# Mutating a nanobody against a DUF6377 domain-containing protein

The target is a DUF6377 domain-containing protein from *Bacteroides ovatus*, possibly one domain of it: MFEEVNQLDNFVLVGQQKLENKQYDSLSSMIHNLNSDFNRKSAFADFDRTFLSLFPTFVENFNSLLQPNDKFALENKDALNSTLRIFALIRLGITESEQISEILGYSVNTVYNYRVRTRNKAVDPANFEKNIRKIGL

The starting binder is a nanobody, numbered sequentially along the chain shown: QVQLVESGGGLVQAGGSLRLSCAASGSITNILFVGWYRQAPGKQRELVATIFDSGSIKYADSVKGRFTISRDNAKNTVYLQMNSLKPEDTAVYYCRHLLAGRYNLEDYWGQGTQVTVSS

Folding the sequences together gives this model.
Amino acid sequence: MFEEVNQLDNFVLVGQQKLENKQYDSLSSMIHNLNSDFNRKSAFADFDRTFLSLFPTFVENFNSLLQPNDKFALENKDALNSTLRIFALIRLGITESEQISEILGYSVNTVYNYRVRTRNKAVDPANFEKNIRKIGL
Amino acid sequence: QVQLVESGGGLVQAGGSLRLSCAASGSITNILFVGWYRQAPGKQRELVATIFDSGSIKYADSVKGRFTISRDNAKNTVYLQMNSLKPEDTAVYYCRHLLAGRYNLEDYWGQGTQVTVSS
């Protein structure tokens, strides 16, 4: 709980853009909802919608960091998939696999494996997550 | 805005060499990477060579030892020296610059230059 909020605060300064206090509170509330929500499917929809309203080009920019053959094709423009949710949290400054695991309800191994597999698809694997954090609002 | 113009493509016999150039116009700041891609008929576009912001370089396995990417920052130009060309290298070659803009990543592509390697 407090760790997720503290990491989001630290993230506000990264990427040369700053969330307004209302946007920060909304994202922090959605993350808390994910972490504790018995009804997690509904909470994913709320998180995805809120995140994509703040980062409308996230998927396009995410794909620009990947090799051409490895780009994500989403069936629903308004929903993130499991991999993209992990990297949405990383974009927001929540970078520890254990925290991401707790928030999303994935196993720690699943989070780690998605991060490694996706990084290996990047044009620049060594800086992939650093470059994810440069995707703007 | 940035515009990229490729040149140096053409017809060459197998075993020959070509040098591609990609001149960038406009403001070039905050480069994440620059590079060359190619697309053969009926195939997906693939990475050929890239220079990262750190200066390190990555090549596709199929071109290692034959192709060399380089950059002249004074001319805002990226080069691809292609030696020991094979018919399999026949493709349209595209220059790419990915920049970190103020609000978004900015992904620029050239129009492409044809390279045809005859046997």

Every structure and every binding effect described here is a computational prediction; none has been measured.

## Y103V

This first mutation replaces the large aromatic Y103, in CDR3 of the binder, with a small aliphatic valine. If Y103V is made, binding to the target is predicted to be comparable. In the starting design, the backbone of Y103 hydrogen-bonds to the backbone of the target's G136, in a loop near the end of the target chain. V103 makes the same bond. Because the modelled contact runs between backbones, the side chain probably matters little here. The starting design remains the best design so far.

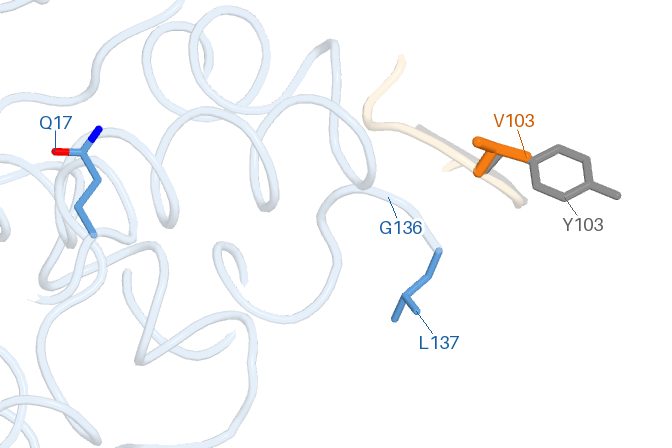
Close-up of Y103V with the target's Q17, G136 and L137; the old side chain is gray, the new one orange and the target's residues blue. The close-ups each come from a single predicted structure, whose polar contacts are dashed; the text follows the consensus of the predictions, so the two can differ.

## L105M

L105, also in CDR3, becomes methionine, exchanging a branched nonpolar side chain for a longer, more flexible one. As far as binding the target goes, L105M is predicted to be detrimental. L105 lies against four target residues, N61 and L65 on one helix, K134 on another and I135 just beyond it, while its backbone hydrogen-bonds to N61. M105 keeps N61, K134 and I135 but loses both the contact with L65 and the backbone hydrogen bond. Those two losses are a plausible reason for the poorer result. The variant is set aside.

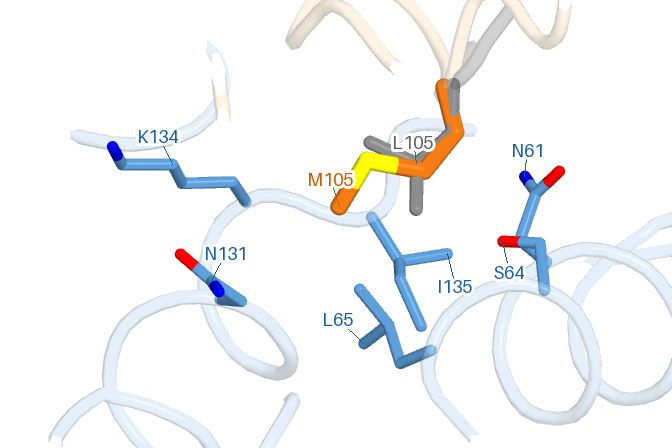
Close-up of L105M with the target's N61, S64, L65, N131, K134 and I135.

## L32Q

In CDR1, the nonpolar L32 is exchanged for glutamine, which is similar in length but polar. Engineered into the best design so far, the L32Q mutation is predicted to loosen binding to the target severely. L32 rests against N131 and K134 on a target helix. For the variant, the model gives no placement reliable enough to read contacts from, so the fate of this patch is unknown. The likeliest inference is that a polar amide is a poor substitute for a greasy side chain at this spot. L32 stays.

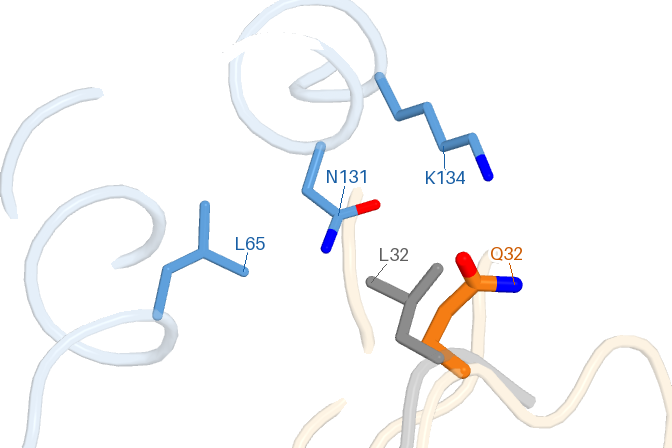
Close-up of L32Q, with the variant laid onto the earlier design's pose, and the target's L65, N131 and K134.

## S56K

S56 sits in CDR2, and this mutation turns a small polar side chain into a long, positively charged one. Within the binder, the S56K change is not predicted to alter its affinity for the target. Neither S56 nor K56 makes a lasting contact with the target in the models. The position appears to lie outside the working interface, so the added charge has nothing nearby to help or to disturb. Serine is kept.

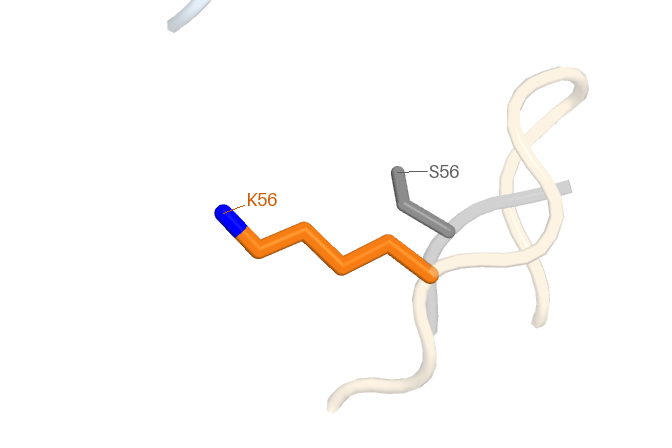
Close-up of S56K, where no target residue is close enough to be drawn.

## F52Y

Also in CDR2, F52 becomes tyrosine, which keeps the aromatic ring and adds a hydroxyl. When introduced into this binder, F52Y is predicted to improve binding to the target. F52 lies against V123 and D124, in a target loop. Y52 holds both contacts, and its side chain adds a hydrogen bond to the backbone of V123. The natural inference is that the hydroxyl finds a partner while the ring goes on doing its earlier job. F52Y is carried forward, and the design containing it is now the best design so far.

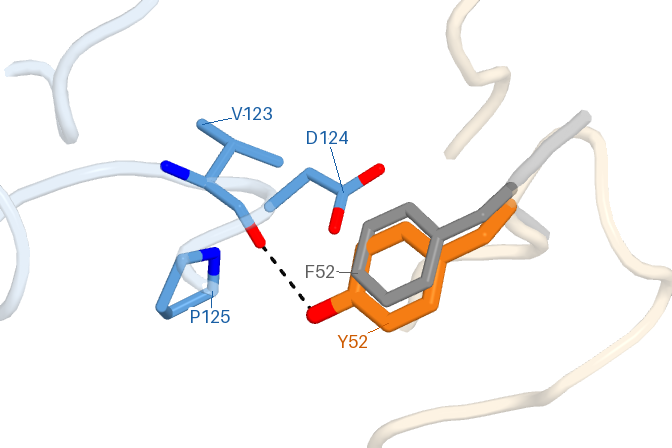
Close-up of F52Y with the target's V123, D124 and P125.

## N104P

N104, in CDR3, is replaced by proline, which is rigid and has no polar side chain. After N104P, the binder is predicted to bind far more loosely. The N104 side chain hydrogen-bonds to T57 and to the backbone of G136, linking two separate target loops. Proline's side chain can form neither bond, which probably contributes to the loss. The variant's predicted pose is too uncertain to show what else changes. N104 is retained.

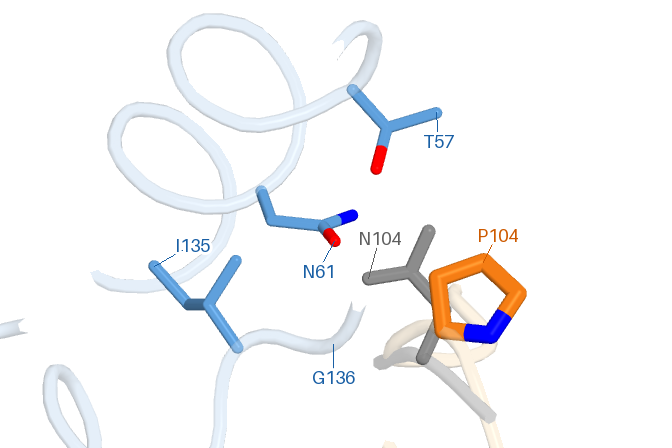
Close-up of N104P with the target's T57, N61, I135 and G136.

## L105F

Position 105 is mutated again, this time from leucine to the larger, aromatic phenylalanine. If L105F is made, binding to the target is predicted to be better. F105 still lies against N61, L65, K134 and I135, although the model no longer shows the backbone hydrogen bond to N61. Elsewhere, F33 now reaches L65, T50 reaches V123 and N104 rests against T57, while L32 loses N131 and N104 loses its bond to the G136 backbone. A bulky, wholly nonpolar ring probably fills this site better than leucine, though the shifts around it may share in the gain. L105F joins F52Y in the best design so far.

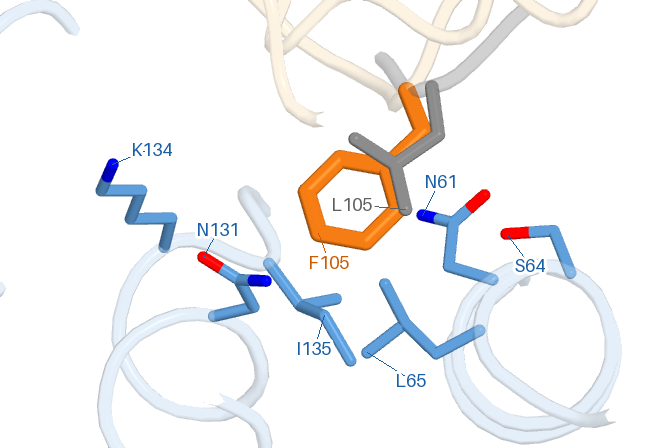
Close-up of L105F with the target's N61, S64, L65, N131, K134 and I135.

## N104Q

Here N104 becomes glutamine, which carries the same amide on a side chain one carbon longer. As far as binding the target goes, N104Q is predicted to be neutral. In the best design so far, N104 hydrogen-bonds to T57 and N61 and rests against T57. Q104 has only marginal contact with T57, N61 and G136. On those contacts alone one would expect a penalty, and the models do not explain why none appears. Asparagine is kept.

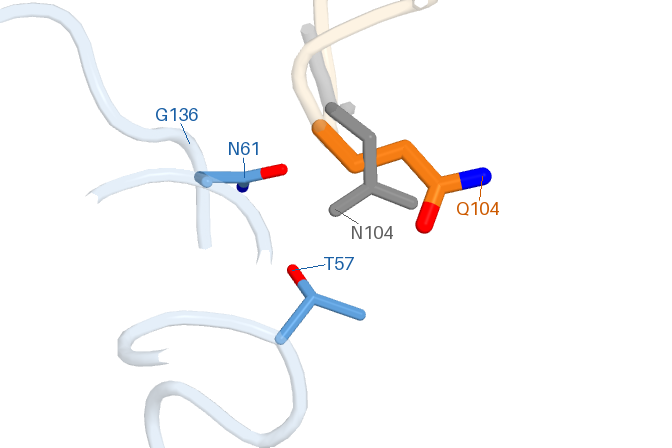
Close-up of N104Q with the target's T57, N61 and G136.

## R96S

At the start of CDR3, the long, positively charged R96 is cut back to serine. Engineered into the best design so far, the R96S mutation is predicted to loosen binding to the target. The R96 side chain hydrogen-bonds to the backbone of S64, on a target helix. S96 makes no lasting contact, most likely because its side chain is too short to reach. The loss of that bond fits the poorer outcome, and R96 stays.

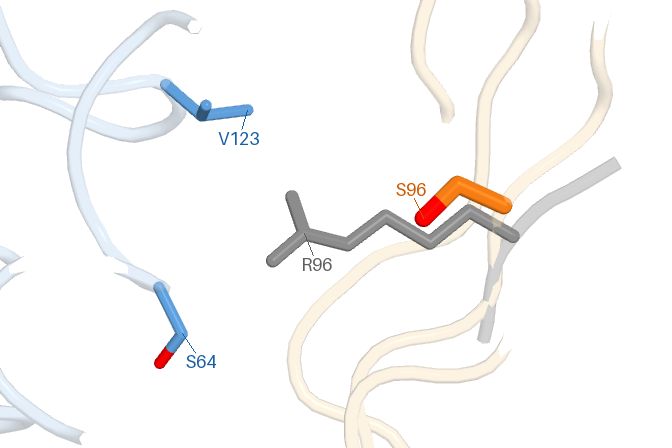
Close-up of R96S with the target's S64 and V123.

## Y52R

Y52, introduced earlier, is now changed to arginine, trading an aromatic ring for a flexible, positively charged chain. Within the binder, the Y52R change is predicted to decrease its affinity for the target greatly. R52 retains a hydrogen bond to the V123 backbone and stays beside D124, whose negative charge might seem to welcome it. What goes missing is the contact with the side of V123. A new backbone bond between Y103 and L137 does not make up for it. The inference is that an aromatic ring against V123 is worth more here than a charge near D124. Y52 remains.

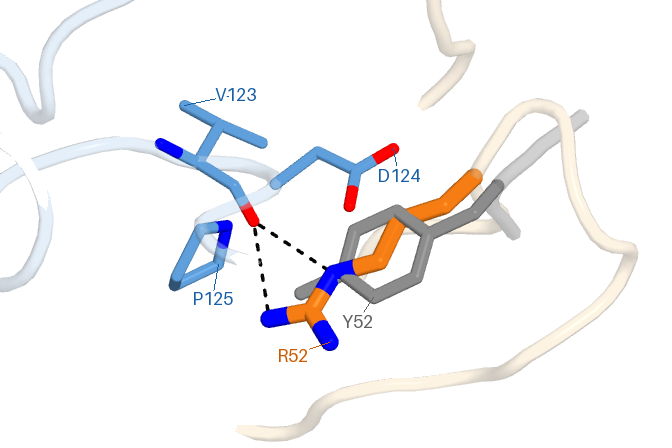
Close-up of Y52R with the target's V123, D124 and P125.

## T50S

T50, in CDR2, becomes serine, a change that removes a single methyl group and keeps the hydroxyl. When introduced into this binder, T50S is predicted to impair binding to the target severely. T50 rests against V123, whereas S50 makes no lasting contact. F33 also loses its contact with L65. The missing methyl probably accounts for the lost touch with V123, but the size of the drop is larger than these contacts readily explain. Threonine is kept.

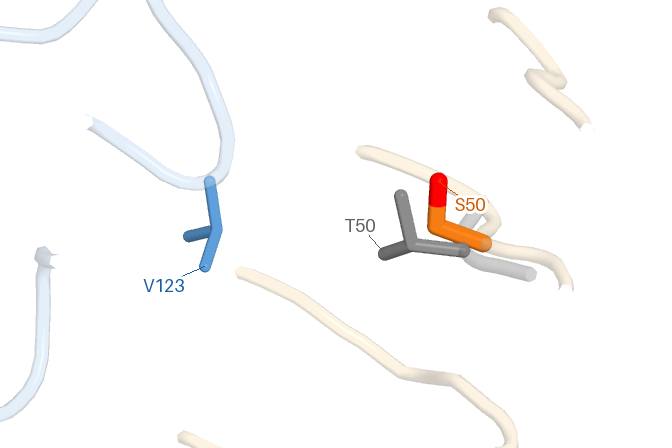
Close-up of T50S with the target's V123.

## F105D

The nonpolar ring at position 105 is replaced by aspartate, which is small and negatively charged. After F105D, the binder is predicted to bind far more loosely. F105 lies against N61, L65, K134 and I135. The variant has no trustworthy modelled pose, so its own contacts cannot be described. K134 might offer a charge partner, but a charged group is probably a poor match for the nonpolar surroundings of L65 and I135. F105 stays.

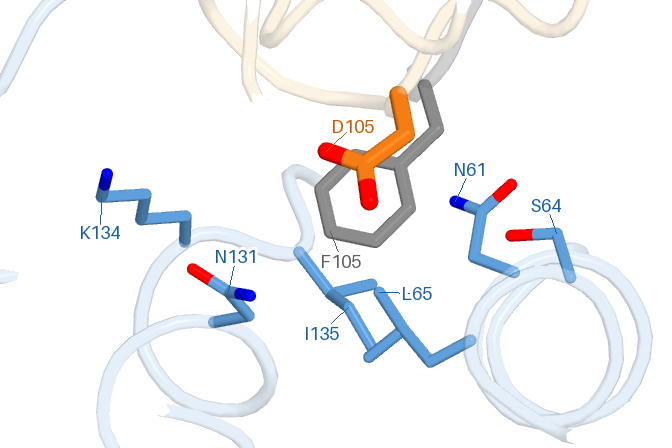
Close-up of F105D, with the variant laid onto the earlier design's pose, and the target's N61, S64, L65, N131, K134 and I135.

## F33Y

In CDR1, F33 gains a hydroxyl by becoming tyrosine, the same exchange made earlier at position 52. If F33Y is made, binding to the target is predicted to be poorer. F33 rests against L65 and V123. Y33 keeps both, adds D124, and its side chain hydrogen-bonds to the backbone of L65. The contact list therefore grows while the prediction worsens, and nothing in the modelled contacts explains why. Phenylalanine is retained.

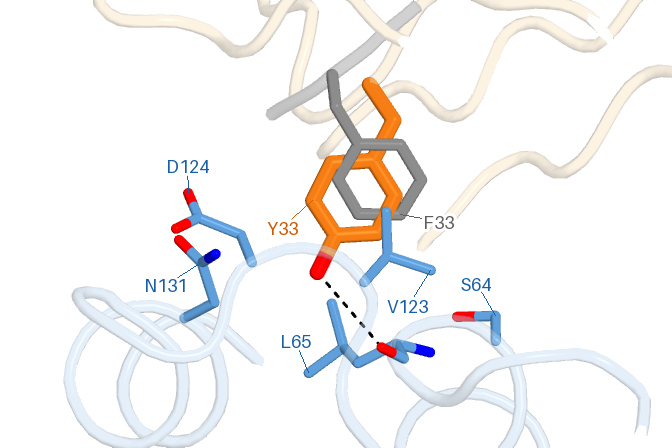
Close-up of F33Y with the target's S64, L65, V123, D124 and N131.

## F105Y

The same hydroxyl is now added at position 105, turning F105 into tyrosine. As far as binding the target goes, F105Y is predicted to be detrimental. Y105 keeps N61, L65 and I135, gains N131, and forms two hydrogen bonds, one from its backbone to N61 and one from its side chain to the backbone of N131. It loses K134, however, and the contacts of F33 with L65 and T50 with V123 vanish. New contacts from R45, N104 and D107 do not compensate. Perhaps the polar hydroxyl suits this largely nonpolar site badly enough to disturb its neighbors. F105 stays.

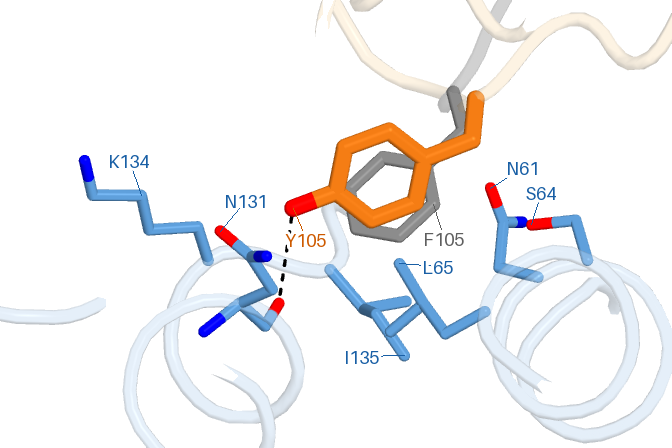
Close-up of F105Y with the target's N61, S64, L65, N131, K134 and I135.

## L98M

L98, in CDR3, is exchanged for methionine, which is also nonpolar but unbranched and more flexible. Engineered into the best design so far, the L98M mutation is predicted to loosen binding to the target severely. Leucine and methionine both rest against S64, so the local contact looks unchanged. The differences lie elsewhere: F33 loses L65 and T50 loses V123, while R45 gains a backbone bond to N69 and W109 touches P68. Those distant losses may contribute, but they do not clearly account for so large a drop. Leucine is kept.

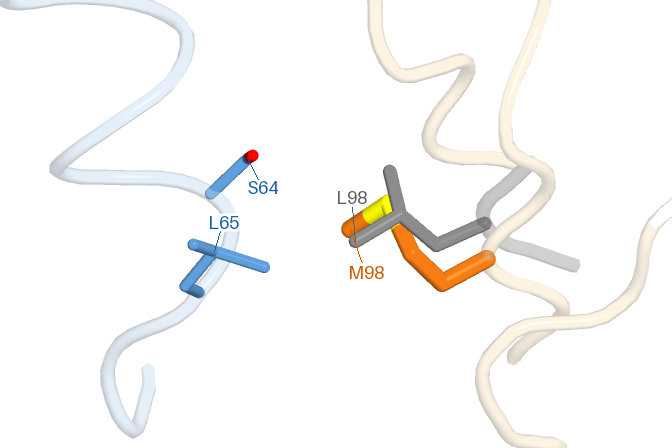
Close-up of L98M with the target's S64 and L65.

## N104T

The last mutation returns to position 104 and replaces asparagine with threonine, a compact side chain with a hydroxyl and a methyl group. Within the binder, the N104T change is predicted to increase its affinity for the target. T104 keeps the hydrogen bonds to T57 and N61, while the looser contact against T57 is no longer listed. Retaining both bonds fits a design that holds its ground, but the contacts do not show where the improvement comes from. N104T is carried forward.

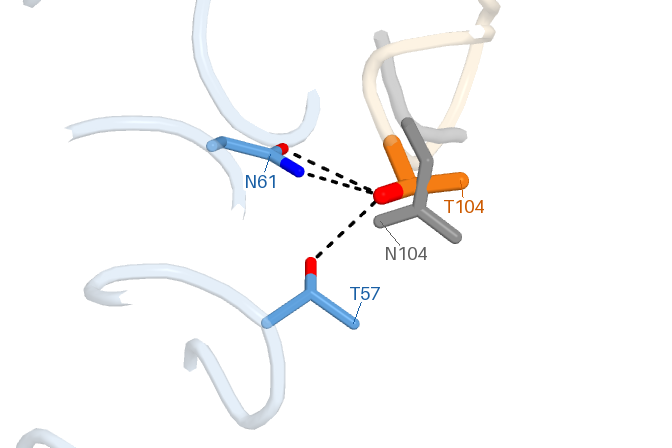
Close-up of N104T with the target's T57 and N61.

## The final design

The overall best design carries F52Y, L105F and N104T, and is predicted to bind far better than the starting nanobody: QVQLVESGGGLVQAGGSLRLSCAASGSITNILFVGWYRQAPGKQRELVATIYDSGSIKYADSVKGRFTISRDNAKNTVYLQMNSLKPEDTAVYYCRHLLAGRYTFEDYWGQGTQVTVSS

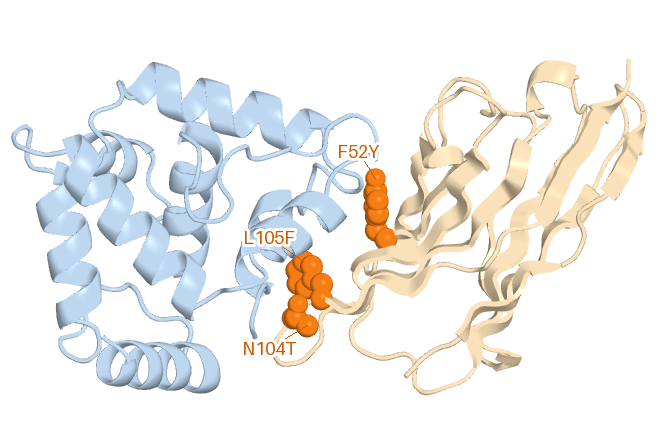
The whole final complex, with the target in pale blue, the binder in pale orange and the side chains that differ from the start as orange spheres.

## What this target wants from a binder

The predictions favor a nonpolar core built around position 105, where the binder meets N61, L65, K134 and I135. Phenylalanine is preferred to leucine there, methionine does worse than leucine, and tyrosine and aspartate do worse than phenylalanine, aspartate by far. Size and aromaticity seem to help; a hydroxyl or a negative charge does not.

Around V123, the predictions favor an aromatic side chain at position 52, ideally tyrosine, whose hydroxyl reaches the loop's backbone. Arginine is a poor replacement despite D124 nearby. Threonine is strongly preferred to serine at position 50, and phenylalanine to tyrosine at position 33. An added hydroxyl is therefore no general remedy: it is favored at 52 and disfavored at 33 and 105.

Near T57 and N61, position 104 suits a compact polar side chain. Threonine is favored over asparagine, glutamine is about equal to asparagine, and proline should be avoided. Arginine at 96 is worth keeping for its bond to the S64 backbone, and leucine at 98 is strongly preferred to methionine, for reasons the contacts leave open. Leucine at 32 is much preferred to glutamine, although that was tested only in the starting design, and its modelled contacts fade as the interface shifts.

Positions 56 and 103 tolerate the changes tried, which makes them poor places to look for large gains. Y37 and Q44, in the framework, touch P68 and N69 in the final model, but neither was mutated, so their importance remains open.